Scientist: The site on this bacterial methyltransferase family protein mixes hydrophobic side chains with charged ones, many of them on loops. How does a 77-residue minibinder cover the greasy parts without leaving polar groups buried and unpaired?

The target sequence is MSFDEEYLQNKTRWTRPDERVVEWLEAVPAGRALDLGAGEGGNSFWLAQQGWNVTSVDFAPAAVQFIEEHSREKGYSIEAEVADALKYTGEGKFDLVLLSFVHFSKEERETLFSRLEKQLAEGGLLVYLGLVKTEDELPPGGLLEEFPSSEKVAEEMKTPPSLVVLNLGDQVRELPIGVAEGTYEAKTASVKARKGRG

The starting binder is SDREKMKEYIKKIAKDNRQSPAVFEVLFDIAMIAFENPDLTKEEVIEKAEELAEEFPRFKKIYEAVIEQLKEKIKNE

Co-folded model of the target and the binder:
């Protein structure tokens, strides 16, 4: 059985920010933000509303087009780009880098965190959000590395980058199904780390 | 390995279709059923996927939504 890009369709559009993003960032002074895996723009739109200058990166051209159109309509300070998050090499330093539900193997994450640490300004924040699965929640041979706990992600962020973990946690939350109406209970990992003062 | 190739294939599909990470996992699980059981029909693969939905309740709604769309695609073949 094979699956192609026309095989599944999203039934809902989720343009609201993640609750953890709001909780952890609403009091943070705005600057330059990088939203890697921006999707349909929920976090990017919220960050722009908070005064951030946002660079939104997503692999899907349709997602980027939607972000551009909505940003134009609302007057948001967002620059959107079609790129693979693993290969993004944009210029400058960011005060915030957000990785929201863009899942990678352990090796990919380690390489990415090292690169992103270099793209952060001093005092800049790296925020990771992802799904969590444990071995007992997977069929044999299922994807485990792509769904690490917050503790695993935090450990990866400390080696060898100069990131200081400020907060982490696993929580059960409601997330959109996407391919159907409604939400489901998701176990999620969240990690916030800061560059500098090593 | 064939498992790593399947991962890369599903990653591409998920990225190309803006699929959520949960949908990515479910697609991978279903693809692995078909890969490891090449003699099963599409309907039999779906039946096994329904069994997984019952074993892994955190993703049950995602399994059911994906399975429903797969059944629709099979009918239209």
């Amino acid at each position: 059985m094979s699956f192609d890009e026309e095989y599944l369709q999203n039934k809902t559009r989720w343009t609201r920010p993640d609750e953890r993003v709001v909780e952890w960032l609403e009091a943070v002074p705005a600057g330059r933000a990088l939203d890697l895996g921006a999707g349909e723009g929920g976090n990017s739109f919220w960050l722009a509303q908070q005064g951030w200058n946002v660079t939104s990166v997503d692999f899907a051209p349709a997602a980027v087009q939607f972000i551009e159109e909505h940003s134009r309509e609302k007057g948001y300070s967002i620059e959107a780009e079609v790129a693979d998050a693993l290969k993004y090499t944009g210029e400058g330093k960011f005060d915030l880098v957000l990785l929201s539900f863009v899942h990678f193997s352990k090796e990919e994450r380690e390489t990415l965190f090292s690169r992103l640490e270099k793209q952060l300004a001093e005092g800049g924040l790296l925020v990771y959000l992802g799904l969590v699965k444990t071995e007992d929640e997977l069929p044999p041979g299922g994807l485990l590395e792509e769904f690490p706990s917050s503790e695993k992600v935090a450990e990866e962020m400390k080696t060898p980058p100069s990131l200081v973990v400020l907060n982490l946690g696993d929580q059960v939350r409601e997330l959109p199904i996407g391919v159907a109406e409604g939400t489901y209970e998701a176990k999620t990992a969240s990690v916030k780390a800061r560059k500098g003062r090593g | 390995s064939d498992r790593e190739k399947m991962k890369e294939y599903i990653k591409k599909i998920a990225k190309d279709n803006r699929q959520s990470p949960a949908v990515f996992e479910v697609l991978f699980d279903i693809a692995m059923i078909a890969f490891e059981n090449p003699d099963l029909t599409k309907e039999e693969v779906i039946e096994k996927a329904e069994e997984l939905a019952e074993e892994f309740p955190r993703f049950k709604k995602i399994y059911e939504a994906v399975i429903e769309q797969l059944k629709e695609k099979i009918k239209n073949e």

Colleague: We can compare each edited design with the best one so far, called the reference. All structures and binding effects here are predictions, and none of these binders has been made or tested.

Scientist: What does K73A do? The binder's Lys73, in helix 4, lies against target Tyr7.

Colleague: The score is essentially unchanged, so the starting design remains the reference. Alanine still reaches Tyr7, suggesting that this contact needs neither lysine's length nor its charge.

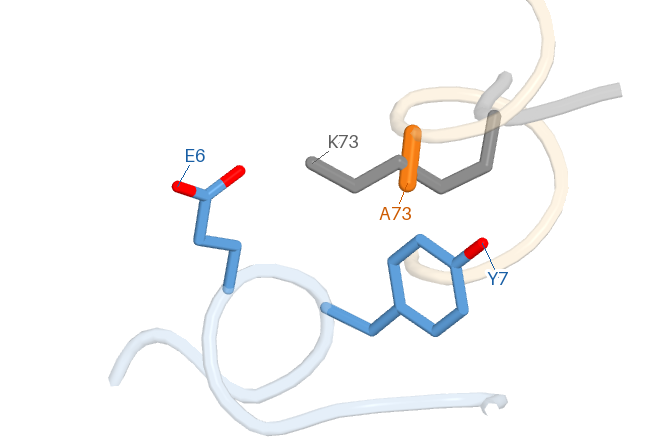
K73A near target Glu6 and Tyr7, with the old side chain gray, the new one orange and target residues blue. The close-ups each come from a single predicted structure, whose polar contacts are dashed; the text goes by what most predictions agree on, which may be fewer bonds.

Scientist: And I10M, L27P and F28L? Binder Ile10 has no steady partner, while in helix 2, Leu27 touches target Phe3 and Leu8, and Phe28 touches target Gly142 and Leu143.

Colleague: The calculation disfavors this design. No reliable bound arrangement emerges. Proline may disrupt helix 2, but the edits cannot be separated.

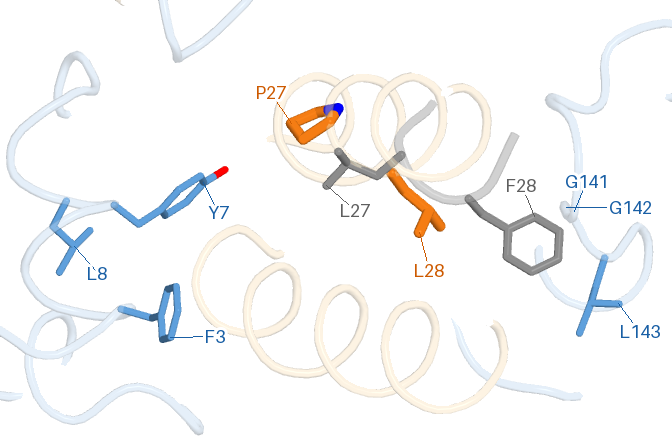
F28L and L27P with target Phe3, Leu8, Gly142 and Leu143.

Scientist: What about P21Y, K61Q and Q69N? Binder Pro21 meets target His103 and Leu131. Binder Lys61 rests on target Ile177 and Tyr184, binder Gln69 rests on target Leu8, and both hydrogen-bond to target backbone.

Colleague: This is expected to be a weaker binder. Its placement is too uncertain to read contacts, though tyrosine might crowd the site and the shorter side chains might miss their backbone partners.

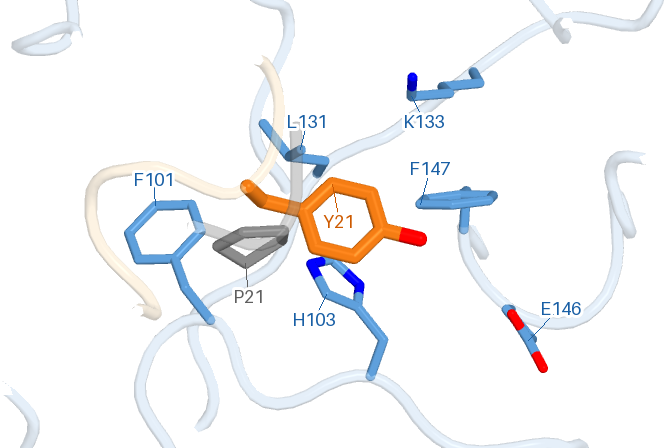
P21Y with target Phe101, His103 and Leu131.

Scientist: Take D16S and Q19E, in the loop after helix 1. Binder Asp16 only grazes target Phe59, and Gln19 only grazes target Leu8, Asn10 and Val179.

Colleague: The pair is strongly favored by the calculation and becomes the reference. The binder shifts, and both new residues contact target Tyr7. Ser16 hydrogen-bonds to target Asp58, and Glu19 to the backbone of target Leu8. Serine can donate a hydrogen bond to a carboxylate that would repel aspartate, a plausible benefit, though neither edit is isolated.

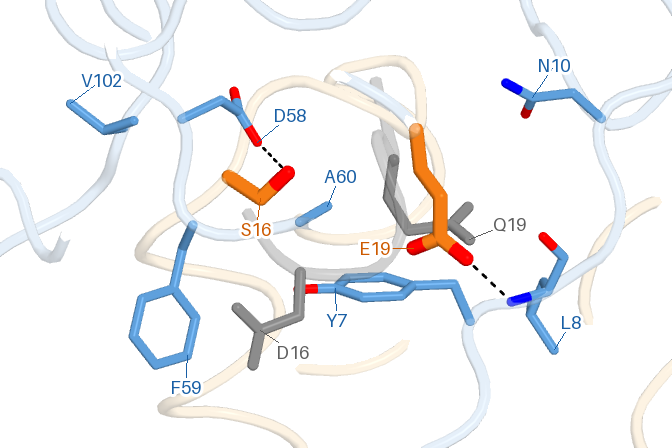
D16S and Q19E with target Tyr7, Leu8 and Asp58, the old binder overlaid on the new pose.

Scientist: How does I62L fare? Binder Ile62, in helix 4, sits against target Ile177 and Tyr184.

Colleague: It is far inferior by the score. Leucine keeps Tyr184 but loses Ile177. Since the side chains are isomers, the position of the branch probably determines the fit.

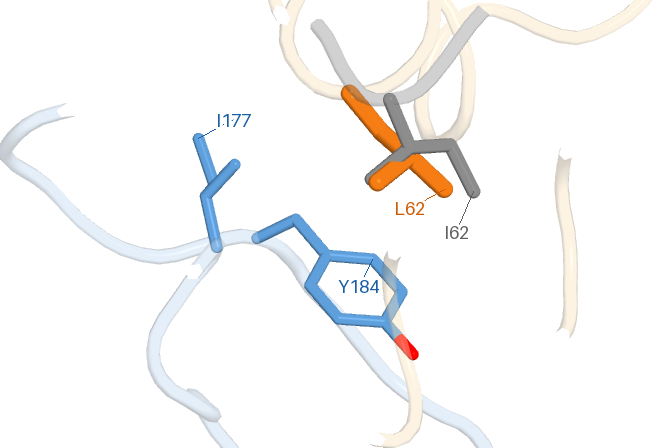
I62L with target Ile177 and Tyr184.

Scientist: Consider S16D, E19Q and R58K. Binder Ser16 and Glu19 bond to target Asp58 and Leu8. Binder Arg58, in helix 4, forms a salt bridge with target Glu137 and a hydrogen bond to the Glu185 backbone.

Colleague: A much weaker binder is expected. The pose shifts and the Asp58 bond disappears, while binder Lys58 keeps the salt bridge but loses the backbone bond. Undoing the earlier loop edits could explain the drop without any harm from lysine.

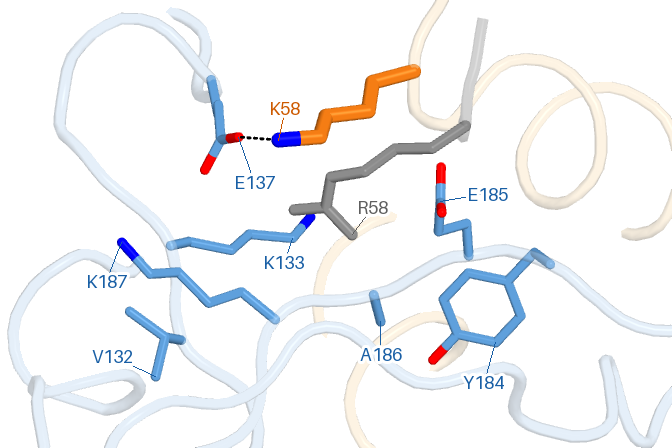
R58K with target Glu137, Glu185 and Lys187.

Scientist: What of F24A? Binder Phe24, in helix 2, nestles against target His103, Glu146 and Phe147.

Colleague: It is disfavored by the calculation. Alanine merely brushes target Leu144, and the binder moves. A methyl group probably cannot fill the space between those target rings.

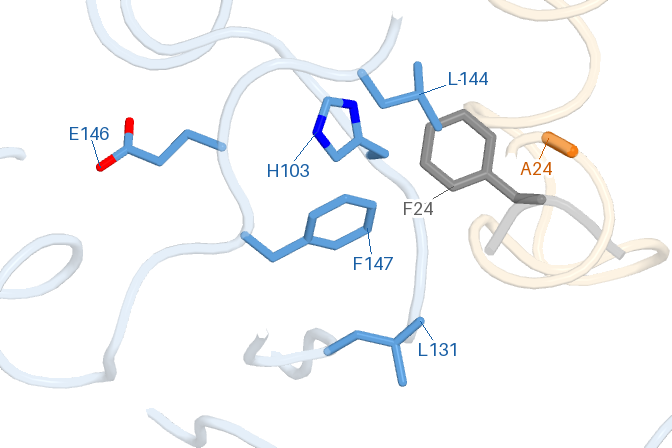
F24A with target His103, Leu144 and Phe147.

Scientist: And M6Q with R58Y? Binder Met6, in helix 1, touches target Phe3, while Arg58 holds target Glu137 and Glu185.

Colleague: By the score, this design is far inferior. Neither new residue keeps a steady contact in the shifted pose. Losing hydrophobic packing, the salt bridge or both could be responsible.

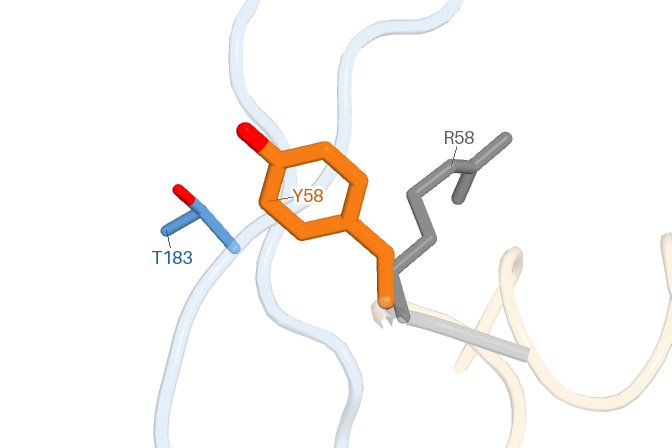
R58Y with target Thr183, the old binder overlaid on the new pose.

Scientist: What happens with K15R? Binder Lys15, in helix 1, lies on target Phe59 and pairs with target Asp84.

Colleague: The calculation favors it, and it joins the reference. Arginine keeps both partners, reaches target Leu86 and Phe104, and adds a salt bridge to target Glu108. Its broad guanidinium group seems suited to spanning the two acids.

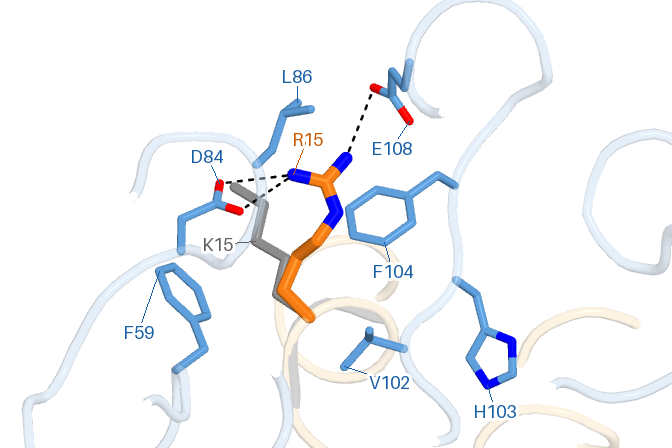
K15R with target Phe59, Asp84, Phe104 and Glu108.

Scientist: How about E19Q with R58Q? Binder Glu19 contacts target Tyr7 and Leu8, and Arg58 still bonds to target Glu137 and Glu185.

Colleague: That design is strongly disfavored by the calculation. The binder shifts, with Gln19 turning to target Asn10 and Val179. Binder Gln58 touches target Glu137 but cannot form a salt bridge, which may contribute.

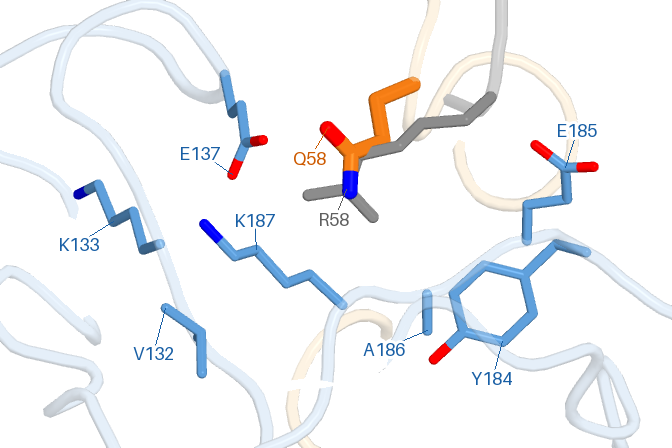
R58Q with target Glu137, Glu185 and Lys187.

Scientist: Suppose E19Q comes with S20P and F24Y. Binder Glu19 meets target Tyr7 and Leu8, loop residue Ser20 bonds to the backbone of target Ile177, and Phe24 sits by target His103 and Phe147.

Colleague: It is expected to bind much more weakly. In an altered pose, Gln19 and Tyr24 both lie against target Glu5. Pro20 touches target Trp14 and Ile177 without the hydrogen bond. Losing that bond or the aromatic packing could matter.

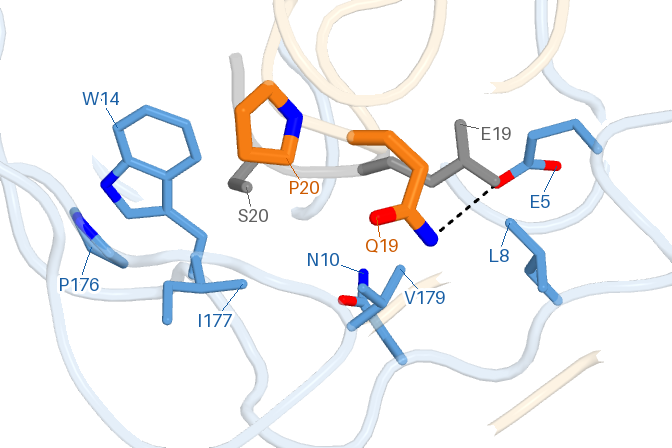
S20P and E19Q with target Glu5, Trp14 and Ile177.

Scientist: What about R18F, L52A and I74G? The binder's loop residue Arg18 contacts target Tyr7, Ala60 and Ala63 and hydrogen-bonds with Leu8 and Asn10. Binder Leu52, in helix 3, touches target Pro139, and binder Ile74 has no steady partner.

Colleague: The result is far inferior by the score. The binder moves, Phe18 settles among target Lys11, Glu40 and nearby alanines, and Ala52 loses target Pro139. A nonpolar ring may suit those charges poorly, and glycine may loosen helix 4.

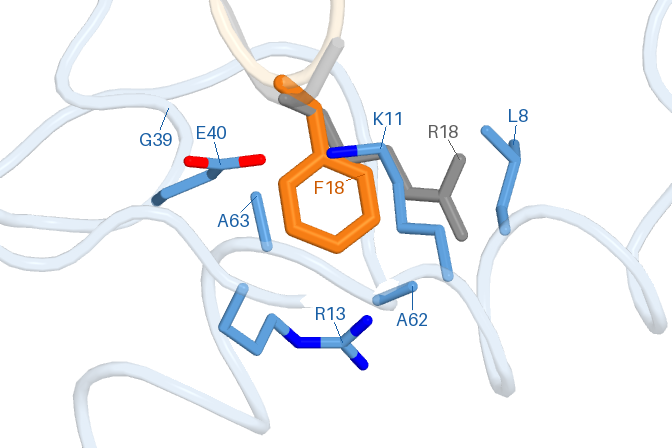
R18F with target Lys11, Arg13, Glu40 and Ala63.

Scientist: And E19Q, R58Q and V66I? Binder Glu19 and Arg58 hold target Leu8 and Glu137 as before, while Val66, in helix 4, skims target Leu8 and Val179.

Colleague: The calculation strongly disfavors them. The pose changes and all three new residues make only glancing contact. Isoleucine apparently adds nothing to offset the lost polar bonds.

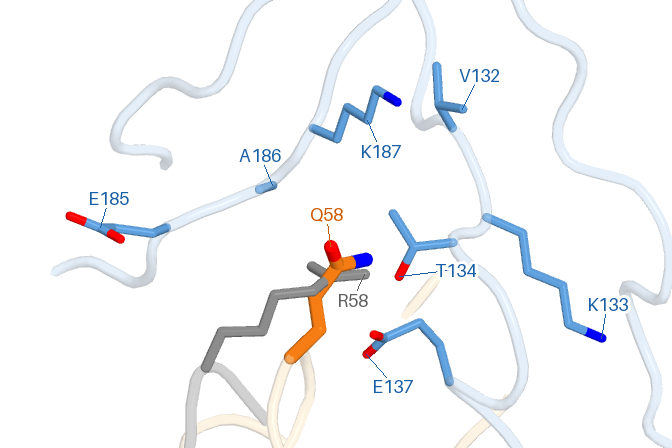
R58Q with target Val132, Glu137 and Glu185.

Scientist: What does R58Q do alone, given that arginine's bonds to target Glu137 and Glu185?

Colleague: It too is expected to give a much weaker binder. Glutamine scarcely reaches target Ile177, and distant helix 1 loses contacts as the binder shifts. This edit alone suffices for a large loss, suggesting that Arg58 helps set the whole orientation.

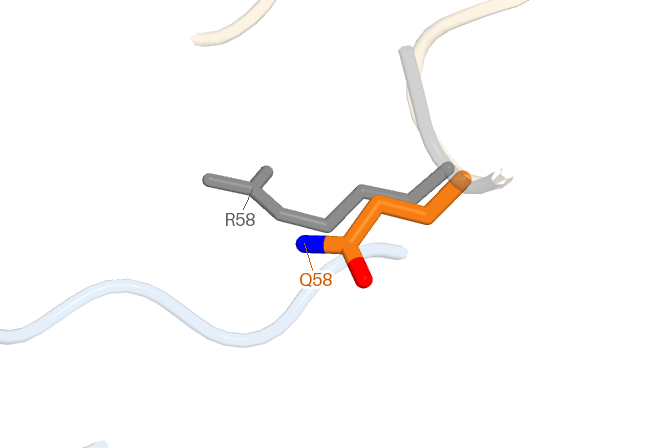
R58Q with the old binder overlaid on the new pose and no target residue close enough to draw.

Scientist: Then E19Q and R58Q with Q69L? Besides the Glu19 and Arg58 contacts already described, binder Gln69 hydrogen-bonds to the backbone of target Gln9 and Val179.

Colleague: This design is far inferior by the score. In the shifted pose, Gln19 keeps the bond to target Leu8, Gln58 hardly touches anything, and Leu69 lies on target Tyr7. Leucine's side chain cannot make those hydrogen bonds, but R58Q could account for the decline by itself.

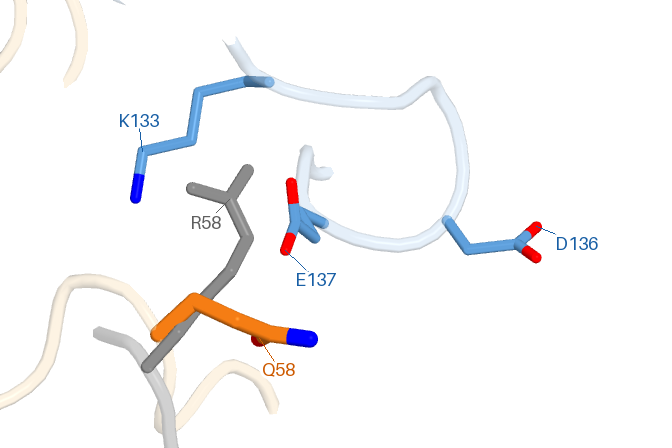
R58Q with target Lys133, Asp136 and Glu137, the old binder overlaid on the new pose.

Scientist: How do E19D, I30L and F56I fare? Binder Glu19 contacts target Tyr7 and Leu8, Ile30 in helix 2 touches target Phe3, and loop residue Phe56 meets target Asp136 and Glu137.

Colleague: The design is superior by the score and becomes the reference. Leu30 keeps target Phe3, and Ile56 keeps target Glu137. Asp19 sits near target Glu5, a like charge, so the edited residues' contacts do not explain the gain. New bonds from binder Arg18 to target Glu5 and from binder Tyr9 to the target's Phe3 backbone may help.

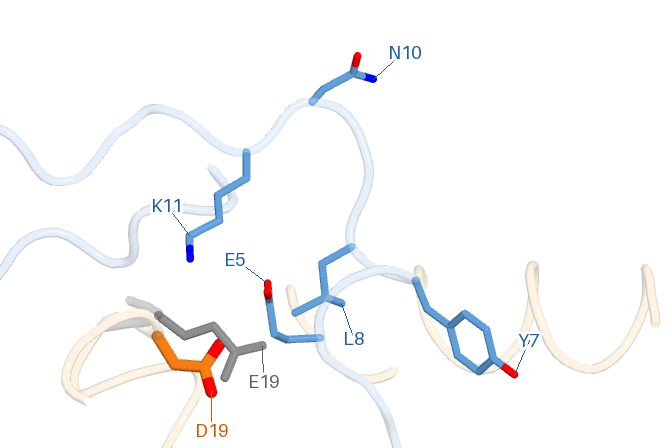
E19D with target Glu5, Tyr7 and Leu8.

Scientist: And E25V with L52Y? Binder Glu25, in helix 2, touches target Leu131, pairs with Lys133 and hydrogen-bonds to Tyr184. Binder Leu52 rests on target Pro139.

Colleague: This pair is heavily disfavored by the calculation. Tyr52 gains hydrogen bonds to the backbone of target Glu137 and Leu138, but Val25 only brushes target Leu131 and Lys133. Losing glutamate's polar bonds is a likely cost, though tyrosine may share the blame.

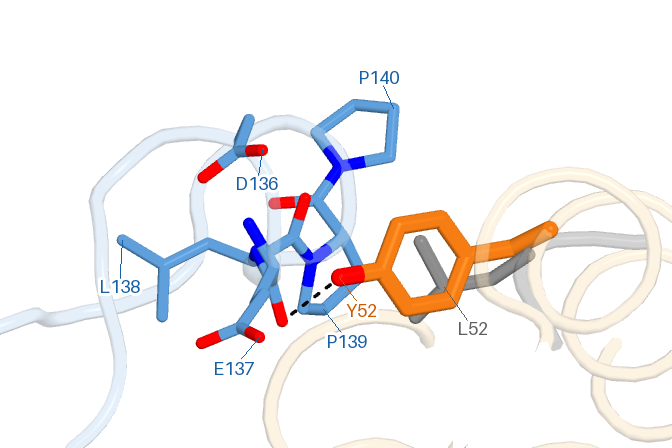
L52Y with target Glu137, Leu138 and Pro139.

Scientist: Which design is best overall?

Colleague: The one carrying K15R, D16S, Q19D, I30L and F56I relative to the start. It is expected to be a much stronger binder than the starting design, and its interface is predicted with confidence.

Its sequence is SDREKMKEYIKKIARSNRDSPAVFEVLFDLAMIAFENPDLTKEEVIEKAEELAEEIPRFKKIYEAVIEQLKEKIKNE

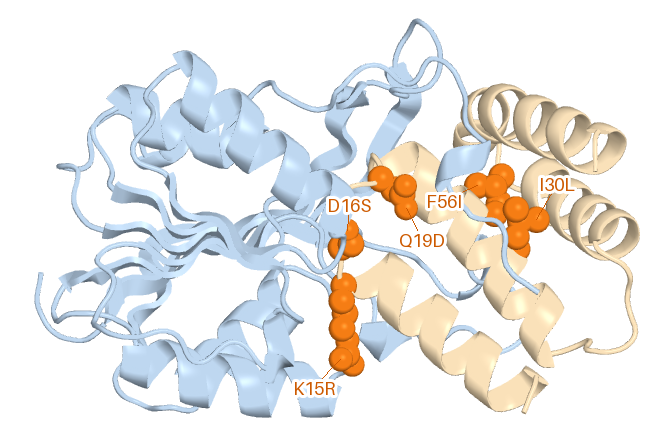
The final complex, with the target pale blue, the binder pale orange and side chains that differ from the start as orange spheres.

Scientist: So what does this target want from a binder?

Colleague: Single edits give the clearest guidance. The predictions favor arginine at binder position 15, spanning target Asp84 and Glu108, and at 58, holding target Glu137 and the Glu185 backbone. They also favor a large aromatic side chain at 24, against target His103 and Phe147, and isoleucine's branching at 62, against target Ile177 and Tyr184. Binder position 73 tolerates alanine.

Combined edits suggest, less firmly, a small hydrogen-bond donor at binder position 16 for target Asp58, arginine at 18 and glutamate at 25 for salt bridges, and glutamine at 69 for backbone bonds. The favored designs carry an acid at 19, though its own contribution is unresolved.

The predictions argue against neutral replacements for binder Arg58, shrinking Phe24, swapping Ile62 for leucine and, tentatively, placing proline in the middle of helix 2.